# A nanobody against a clostridial carboxymuconolactone decarboxylase-like protein

The target was a carboxymuconolactone decarboxylase-like domain-containing protein from Clostridia, possibly just one domain of it. All structures and binding outcomes here were predicted by computation rather than measured.

Target sequence: MPNFPPFVQALEKRDPELYEAVTKVIEVAMKPGALDEKTKVFICLALDAYIGSERGVMALAKRARELGATEEELKEVLRIPYYVSGSRPLISANNAFAEQD

Starting nanobody: QVQLQESGGGLVQAGGSLRLSCAASGNLSSAASMGWYRQAPGKEREFVAGIDSGLKPYYADSVKGRFTISRDNAKNTVYLQMNSLKPEDTAVYYCAVTWLGLSGYGDLYRYWGQGTQVTVSS

Computed backbone of the complex, before any changes:
Amino acid sequence: MPNFPPFVQALEKRDPELYEAVTKVIEVAMKPGALDEKTKVFICLALDAYIGSERGVMALAKRARELGATEEELKEVLRIPYYVSGSRPLISANNAFAEQD
Amino acid sequence: QVQLQESGGGLVQAGGSLRLSCAASGNLSSAASMGWYRQAPGKEREFVAGIDSGLKPYYADSVKGRFTISRDNAKNTVYLQMNSLKPEDTAVYYCAVTWLGLSGYGDLYRYWGQGTQVTVSS
């Protein structure tokens, strides 16, 4: 079994300098700290939904449920990327009406 | 590079207790979570309990209050104390290591041990 996910572990021989950098980022970002694993899963779930990763969303929703996430929590998590995605059109559209600004 | 070795399974009467152990033999990333899954004959493998390197435990509803997971980070070993065992707990119990993989093509990354049989007689 590898020490890291396969796509990271493949770097150890291919590009050892990048491997060292990437594994440090993974450790800093994902080790338990002020946020527990369930909260980190929620963040990753929202990011995968934002970028449109169907496989990522399916896997992370299943993991969130394993960690005790309710269906209501999953709904709330997934509303955020939808809202954020829509904000840029609203910001831009205001320029059509900004006569004094 | 990381290998998982489960131990502690066996036959026990209903109401009894067992303690499972799983040792990881390599350098396990602190970003990885450890846990237990089980699979009864003819059923899908299901989550039982998990614990991260910060020692936050998680339990399936079916085992809450009866099972306790713990982790010794110095030994890279996870334990499952199973109390008040029921015949429905009969299964092969698998140790698992899980990483969060974030990619457009990535799944949740999980590695499994070989499994240990737990049998609870009525």

Residues are numbered sequentially along each chain, not by an antibody scheme.

In the starting model, CDR3 residues W99 and Y109 lay against the target's N-terminal stretch, M1 to F7, while L100 rested on target M30 and V41. In CDR1, S29 and S30 hydrogen-bonded to target E27, and S33 to target E37 and R63. CDR2 met the target around P32, D36 and L67. Framework Y37 and F47 packed against target E66, which also formed a salt bridge with the binder's R110.

## The target's N-terminus and the M30 surface

W99Y left predicted affinity about the same. Tryptophan had covered target M1, N3, F4 and P5 and hydrogen-bonded to the N3 backbone. Tyrosine kept all of this except the M1 contact, so a smaller aromatic ring seemed able to do the same job. The starting design was retained.

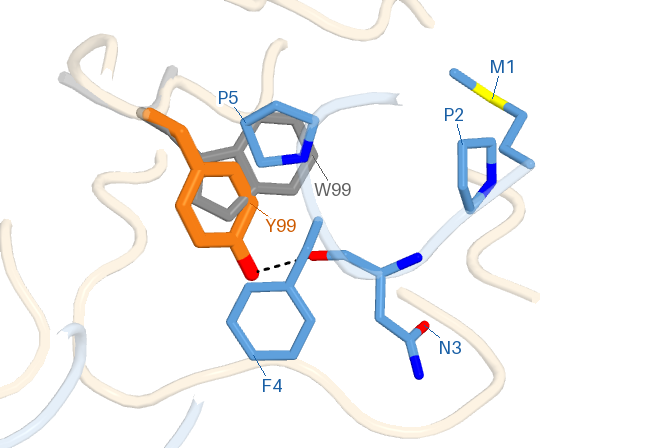
W99Y beside target M1 to P5, with the old side chain in gray, the new one in orange and target residues in blue. These views use one predicted model apiece and draw its polar contacts as dashes; the text follows the consensus of the predictions, so the two can differ.

With S29K/L100W, predicted affinity decreased. Serine had touched target F4 and hydrogen-bonded to E27, and leucine had packed against target M30 and V41. Both replacements were larger, but the mutant could not be placed reliably, so crowding was only a possible explanation.

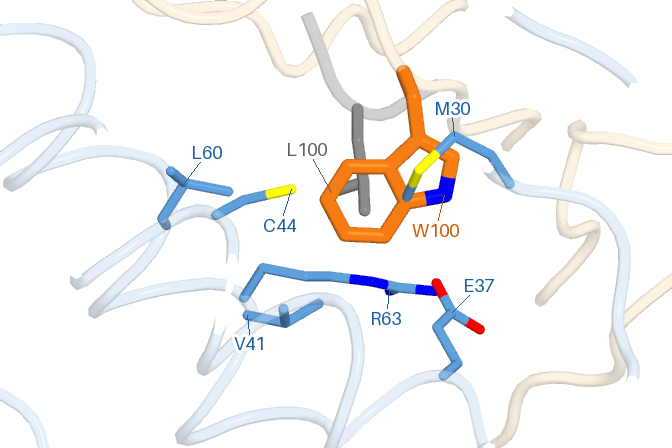
L100W near target M30, E37, V41 and R63.

## CDR2 and the target's P32–E37 segment

D52E/K56A decreased predicted affinity sharply. The binder's D52 had rested on target P32, close to the like charge of E37, while K56 lay against target D36. No dependable binding mode emerged. A longer acid may have worsened the repulsion just as a helpful positive charge was removed, though the two effects could not be separated.

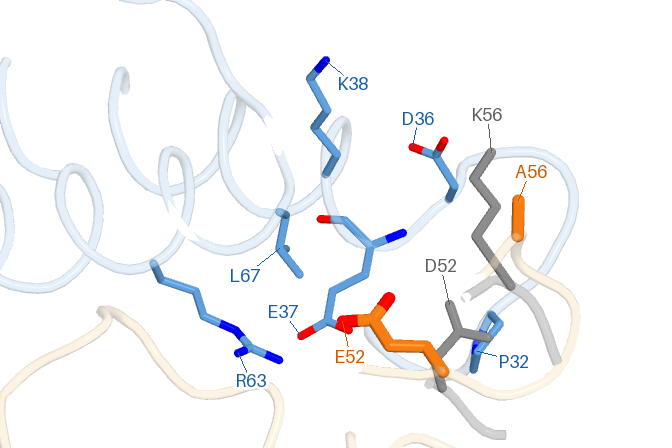
D52E/K56A overlaid on the earlier design's pose, near target P32, D36, E37 and K38.

## CDR3 between target F7 and L60

D107S increased predicted affinity. Aspartate had made no consistent contact, whereas serine packed against target L60, and the backbone of the binder's G104 gained a hydrogen bond to target D48. Removing a negative charge probably let the loop settle beside a hydrophobic side chain and a nearby acid. This mutant became the best design so far.

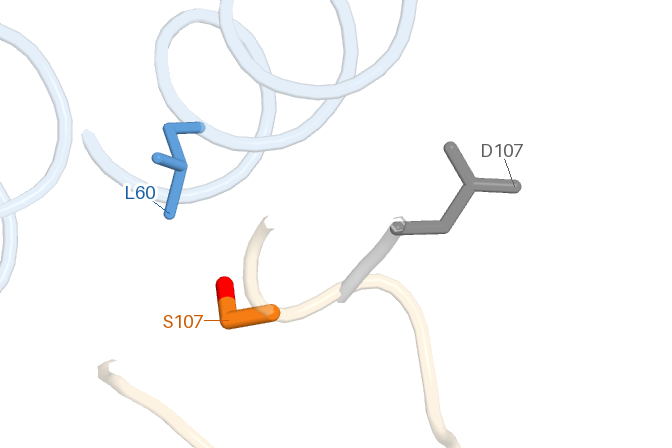
D107S beside target L60, with the old binder laid onto the new pose.

Predicted affinity increased when L102F/L108V was added. Leucine 102 had touched only target F7, but phenylalanine reached P5, F7, V8 and I26, a nonpolar cluster well suited to a broad ring. Valine 108 kept leucine's contact with target A59 and added L60. The bond from the binder's G104 to target D48 was lost, so improved packing was the likelier explanation, although neither substitution was tested alone. Both were carried forward with D107S.

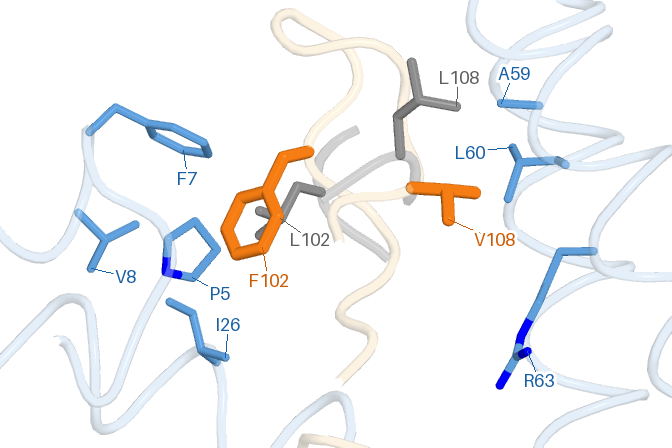
L102F/L108V among target P5, F7, V8, I26, A59 and L60.

L100Y/Y111W produced no appreciable change in predicted affinity. Tyrosine 100 kept leucine's contacts with target M30, E37 and V41, reached L60, and hydrogen-bonded to E37 and R63. Tryptophan 111 lay on target M1 and P2, where tyrosine had made no lasting contact. Meanwhile, the binder's S30 lost its bond to target E27, and F102 lost touch with target P5. The added contacts brought no net benefit, and the pair was not kept.

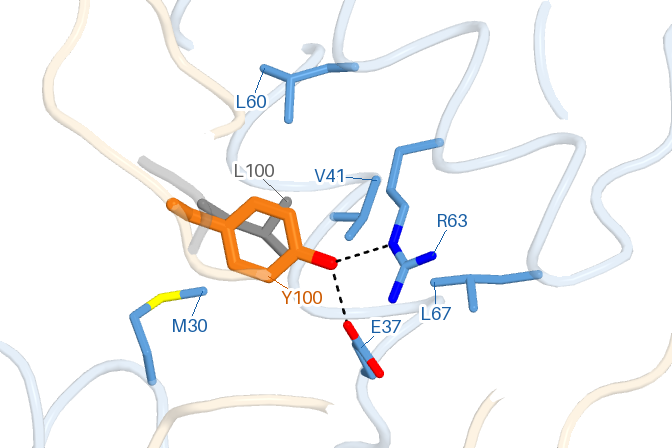
L100Y among target M30, E37, V41, L60 and R63.

Y58F/F102K caused a large decrease in predicted affinity. Y58 had packed on target E37 and L67 and hydrogen-bonded to the E37 backbone, while F102 had occupied the nonpolar cluster around target F7. The mutant's position was uncertain. Losing the tyrosine hydroxyl or putting a charge into that cluster could each have been costly.

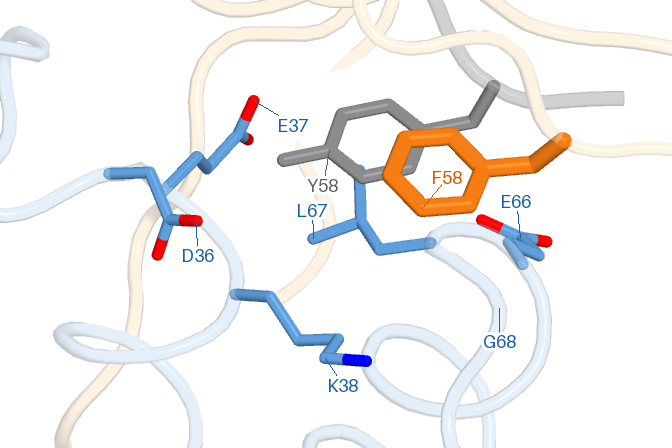
Y58F near target D36, E37, K38 and L67.

## CDR1 and its partners along the interface

Predicted affinity held steady with N27I. Asparagine 27 had formed a backbone hydrogen bond with target N3, which isoleucine only grazed. The binder's S30 and S33 also lost bonds to target E27 and R63, respectively. These particular bonds appeared dispensable, but isoleucine offered no advantage and was not adopted.

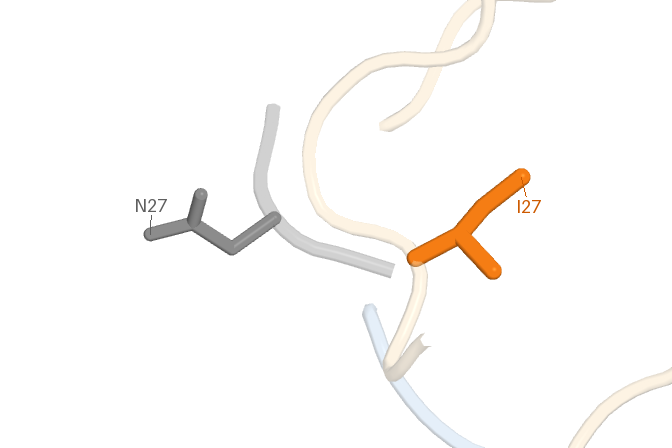
N27I with the old binder laid onto the new pose and no target residue close enough to draw.

For A31T/V108D, predicted affinity decreased steeply. Alanine had sat against target I26 and M30, and valine against target A59 and L60. Both nonpolar contacts received more polar side chains, and no convincing pose resulted. Burying aspartate beside leucine was a plausible cost, but threonine may have contributed too.

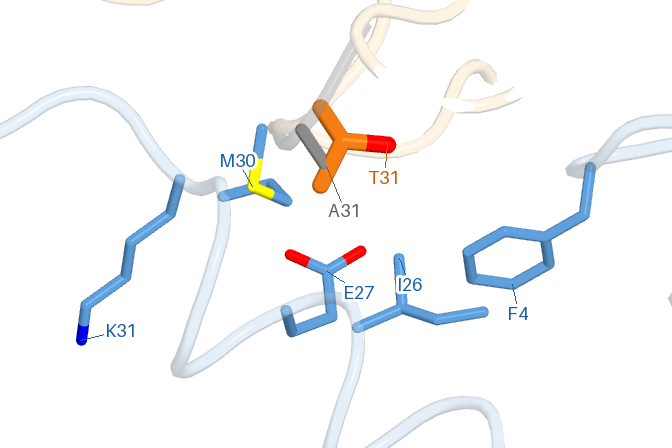
A31T near target F4, I26, E27 and M30.

S29H/S33R also decreased predicted affinity by a wide margin. Histidine 29 touched target F4, I26 and E27 but lost serine's hydrogen bond to E27. Serine 33 had bonded to both E37 and R63 on the target. Arginine instead formed a salt bridge with E37 and a bond to the M30 backbone, while approaching the positive K40. The binder's S30, T98 and Y105 also lost contacts. The salt bridge apparently could not repay the repulsion and rearrangement.

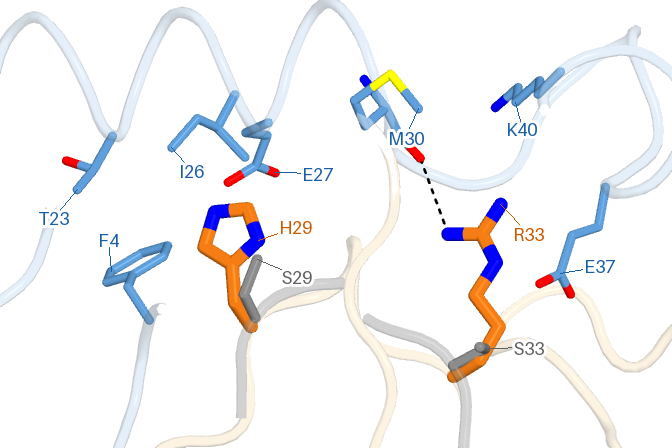
S29H/S33R among target F4, I26, E27, M30, E37 and K40.

## The D48–L60 surface and the M30 region

A large decrease in predicted affinity followed S107D/V108E. In the best design so far, S107 hydrogen-bonded to target D48 and packed on G56 and L60, with V108 alongside on target A59 and L60. The mutant had no well-defined placement. Adjacent acids would be poorly matched to a nonpolar surface bordered by aspartate, consistent with the earlier benefit of D107S.

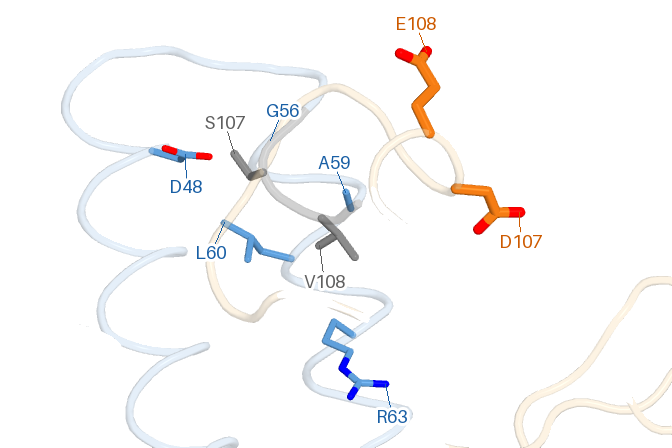
S107D/V108E overlaid on the earlier design's pose, near target D48, G56, A59 and L60.

A31R/Y58A decreased predicted affinity severely. It put a long, charged side chain where alanine had fitted against target I26 and M30, and removed the ring that had rested on target E37 and L67. Without a trustworthy model of the complex, crowding at one site could not be distinguished from lost packing at the other.

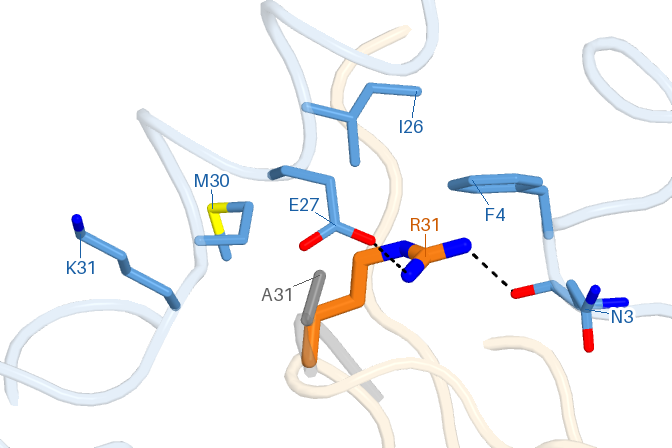
A31R near target F4, I26, E27, M30 and K31.

## CDR3 along the target's N-terminal stretch

W99Y/L100A increased predicted affinity. Tyrosine 99 kept tryptophan's packing on target N3 and F4, gave up P5 and hydrogen-bonded to N3. Alanine 100 only brushed target M30, V41 and L60, where leucine had packed on M30, E37 and V41. Elsewhere, the binder's Y105 gained contact with target P5 and P6, and Y109 with target F4.

Smaller side chains may have let CDR3 settle better against the N-terminus. W99Y alone had been neutral, which pointed to L100A or the combination, but that test had used the starting design. Both substitutions joined the best design so far.

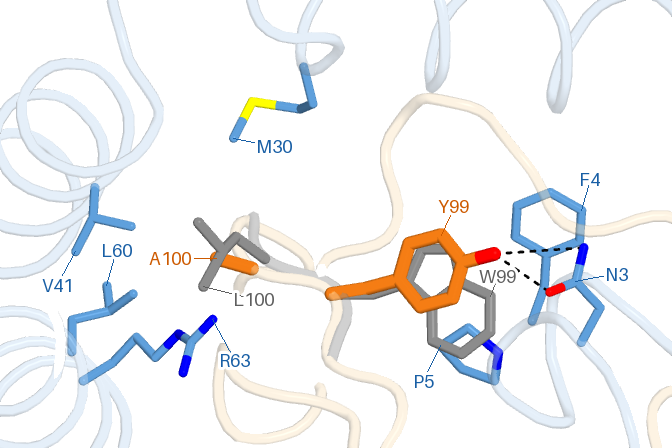
W99Y/L100A near target N3, F4, P5, M30, V41 and L60.

Predicted affinity decreased greatly with L28Q/Y99N. Leucine 28 had made only glancing contact with target N3, whereas Y99 had bonded to N3 and packed on N3 and F4. The mutant's pose was unresolved. Loss of the aromatic ring was the more obvious suspect, though L28 might have helped shape CDR1.

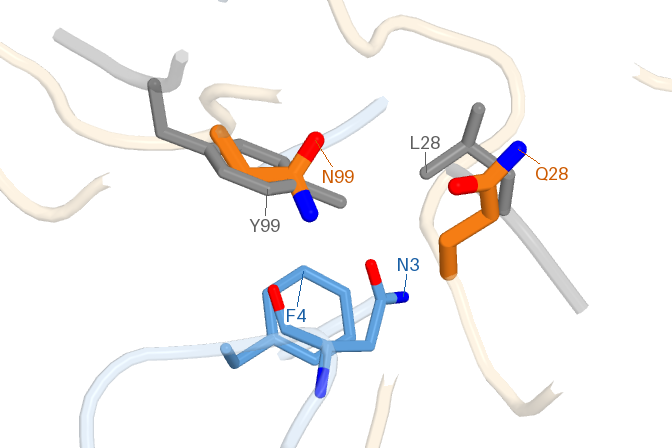
L28Q/Y99N overlaid on the earlier design's pose, beside target N3 and F4.

Y105W decreased predicted affinity. Tyrosine had lain across target P5, P6 and F7, but tryptophan reached only P6 and F7. The binder's Y109 also lost target F4, although Y111 picked it up. Prolines pack well against aromatic faces, yet the larger ring seemed to fit this stretch less closely.

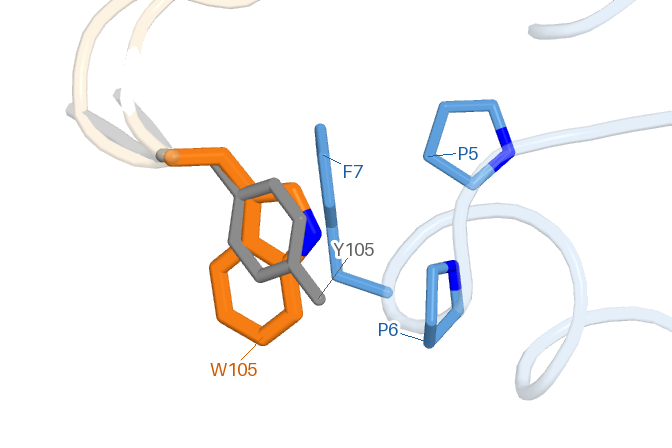
Y105W beside target P5, P6 and F7.

## Target F4, D48 and the P5–F7 patch

The S29V/S103T mutant showed a large decrease in predicted affinity. Valine 29 lost serine's contact with target F4. Threonine 103 touched target D48 but no longer hydrogen-bonded to it, although the binder's G104 backbone now did. The binder's Y99 also lost target N3, and Y105 lost target P5. Branching at either position may have disturbed the loops' fit.

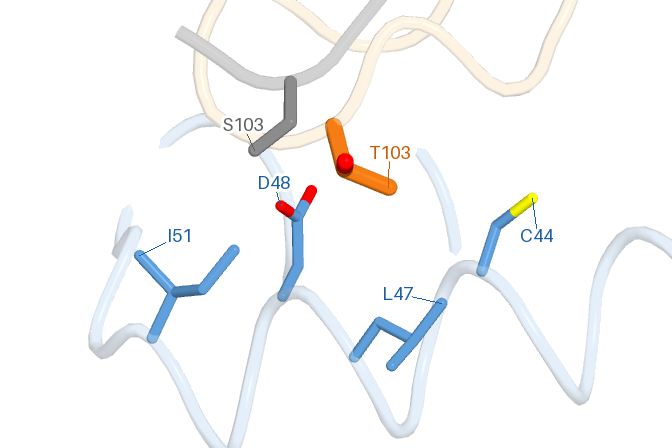
S103T near target C44, L47, D48 and I51.

With S33R/Y105E, predicted affinity decreased drastically. Serine had linked target E37 and R63, and tyrosine had covered target P5 to F7. No credible pose was found. Arginine 33 had now appeared in two unfavorable pairs, and glutamate was a poor chemical match for proline and phenylalanine, so either could have been responsible.

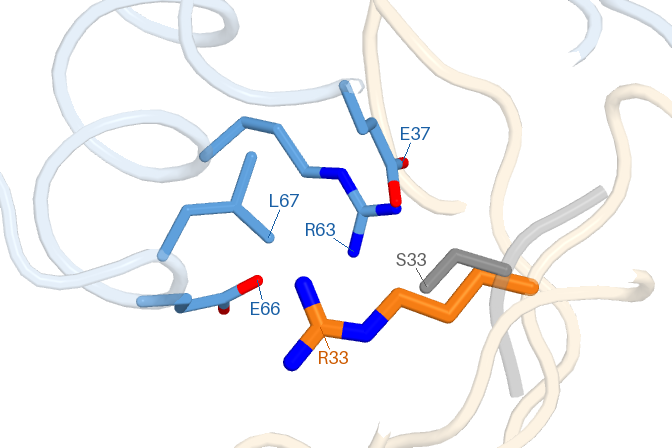
S33R near target E37, R63, E66 and L67.

Y105N decreased predicted affinity. Asparagine made no stable contact where tyrosine had spanned target P5, P6 and F7. The binder's Y99 and Y109 took up target P5 and F7, respectively, but other N-terminal contacts were lost. Together with Y105W, this suggested that the site needed both a ring and the right ring size.

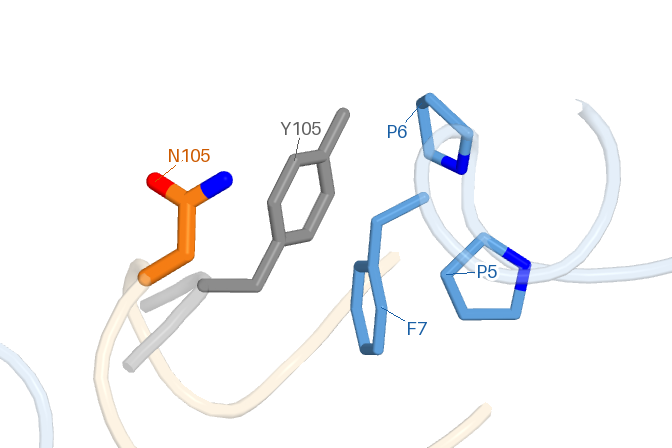
Y105N beside target P5, P6 and F7.

## What the predictions favor at this interface

The best design overall carried W99Y/L100A/L102F/D107S/L108V. Its predicted affinity was far higher than that of the starting design, and its modelled interface was moderately confident.

Final nanobody: QVQLQESGGGLVQAGGSLRLSCAASGNLSSAASMGWYRQAPGKEREFVAGIDSGLKPYYADSVKGRFTISRDNAKNTVYLQMNSLKPEDTAVYYCAVTYAGFSGYGSVYRYWGQGTQVTVSS

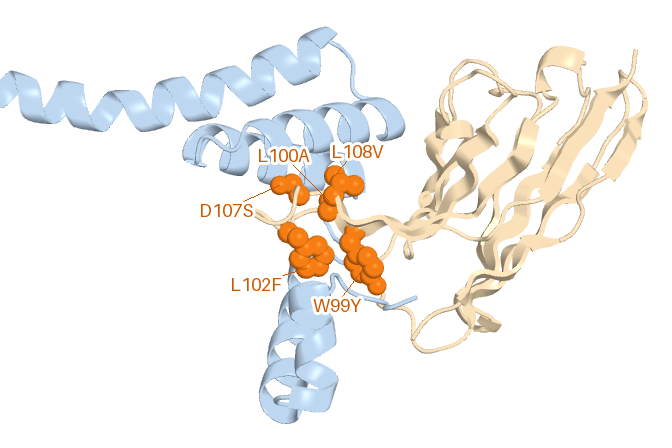
The whole final complex, with the target in pale blue, the binder in pale orange and side chains differing from the start as orange spheres.

The predictions favored aromatic CDR3 side chains against the target's N-terminus: tyrosine or tryptophan at 99 on target N3 and F4, phenylalanine at 102 against target P5, F7 and I26, and tyrosine at 105 across target P5 to F7. At 105, both a larger ring and a small polar side chain were disfavored. Bulk at 100 brought no evident benefit, and alanine served in the best design.

Near target D48, A59 and L60, the models favored small, uncharged residues: serines at 103 and 107 to bond with the aspartate, and valine at 108 for the nonpolar surface. Acids at 107 and 108 were best avoided.

Evidence from paired substitutions, which was less specific, favored keeping the binder's S29, A31 and S33 small and retaining D52, K56 and Y58 in CDR2. The binder's Y37, F47 and R110 met target E66 in both the starting and final models but were never varied. Overall, the predictions favored well-fitted rings on the nonpolar patches and compact side chains around them, while extra bulk or a new salt bridge gave no assurance of improvement.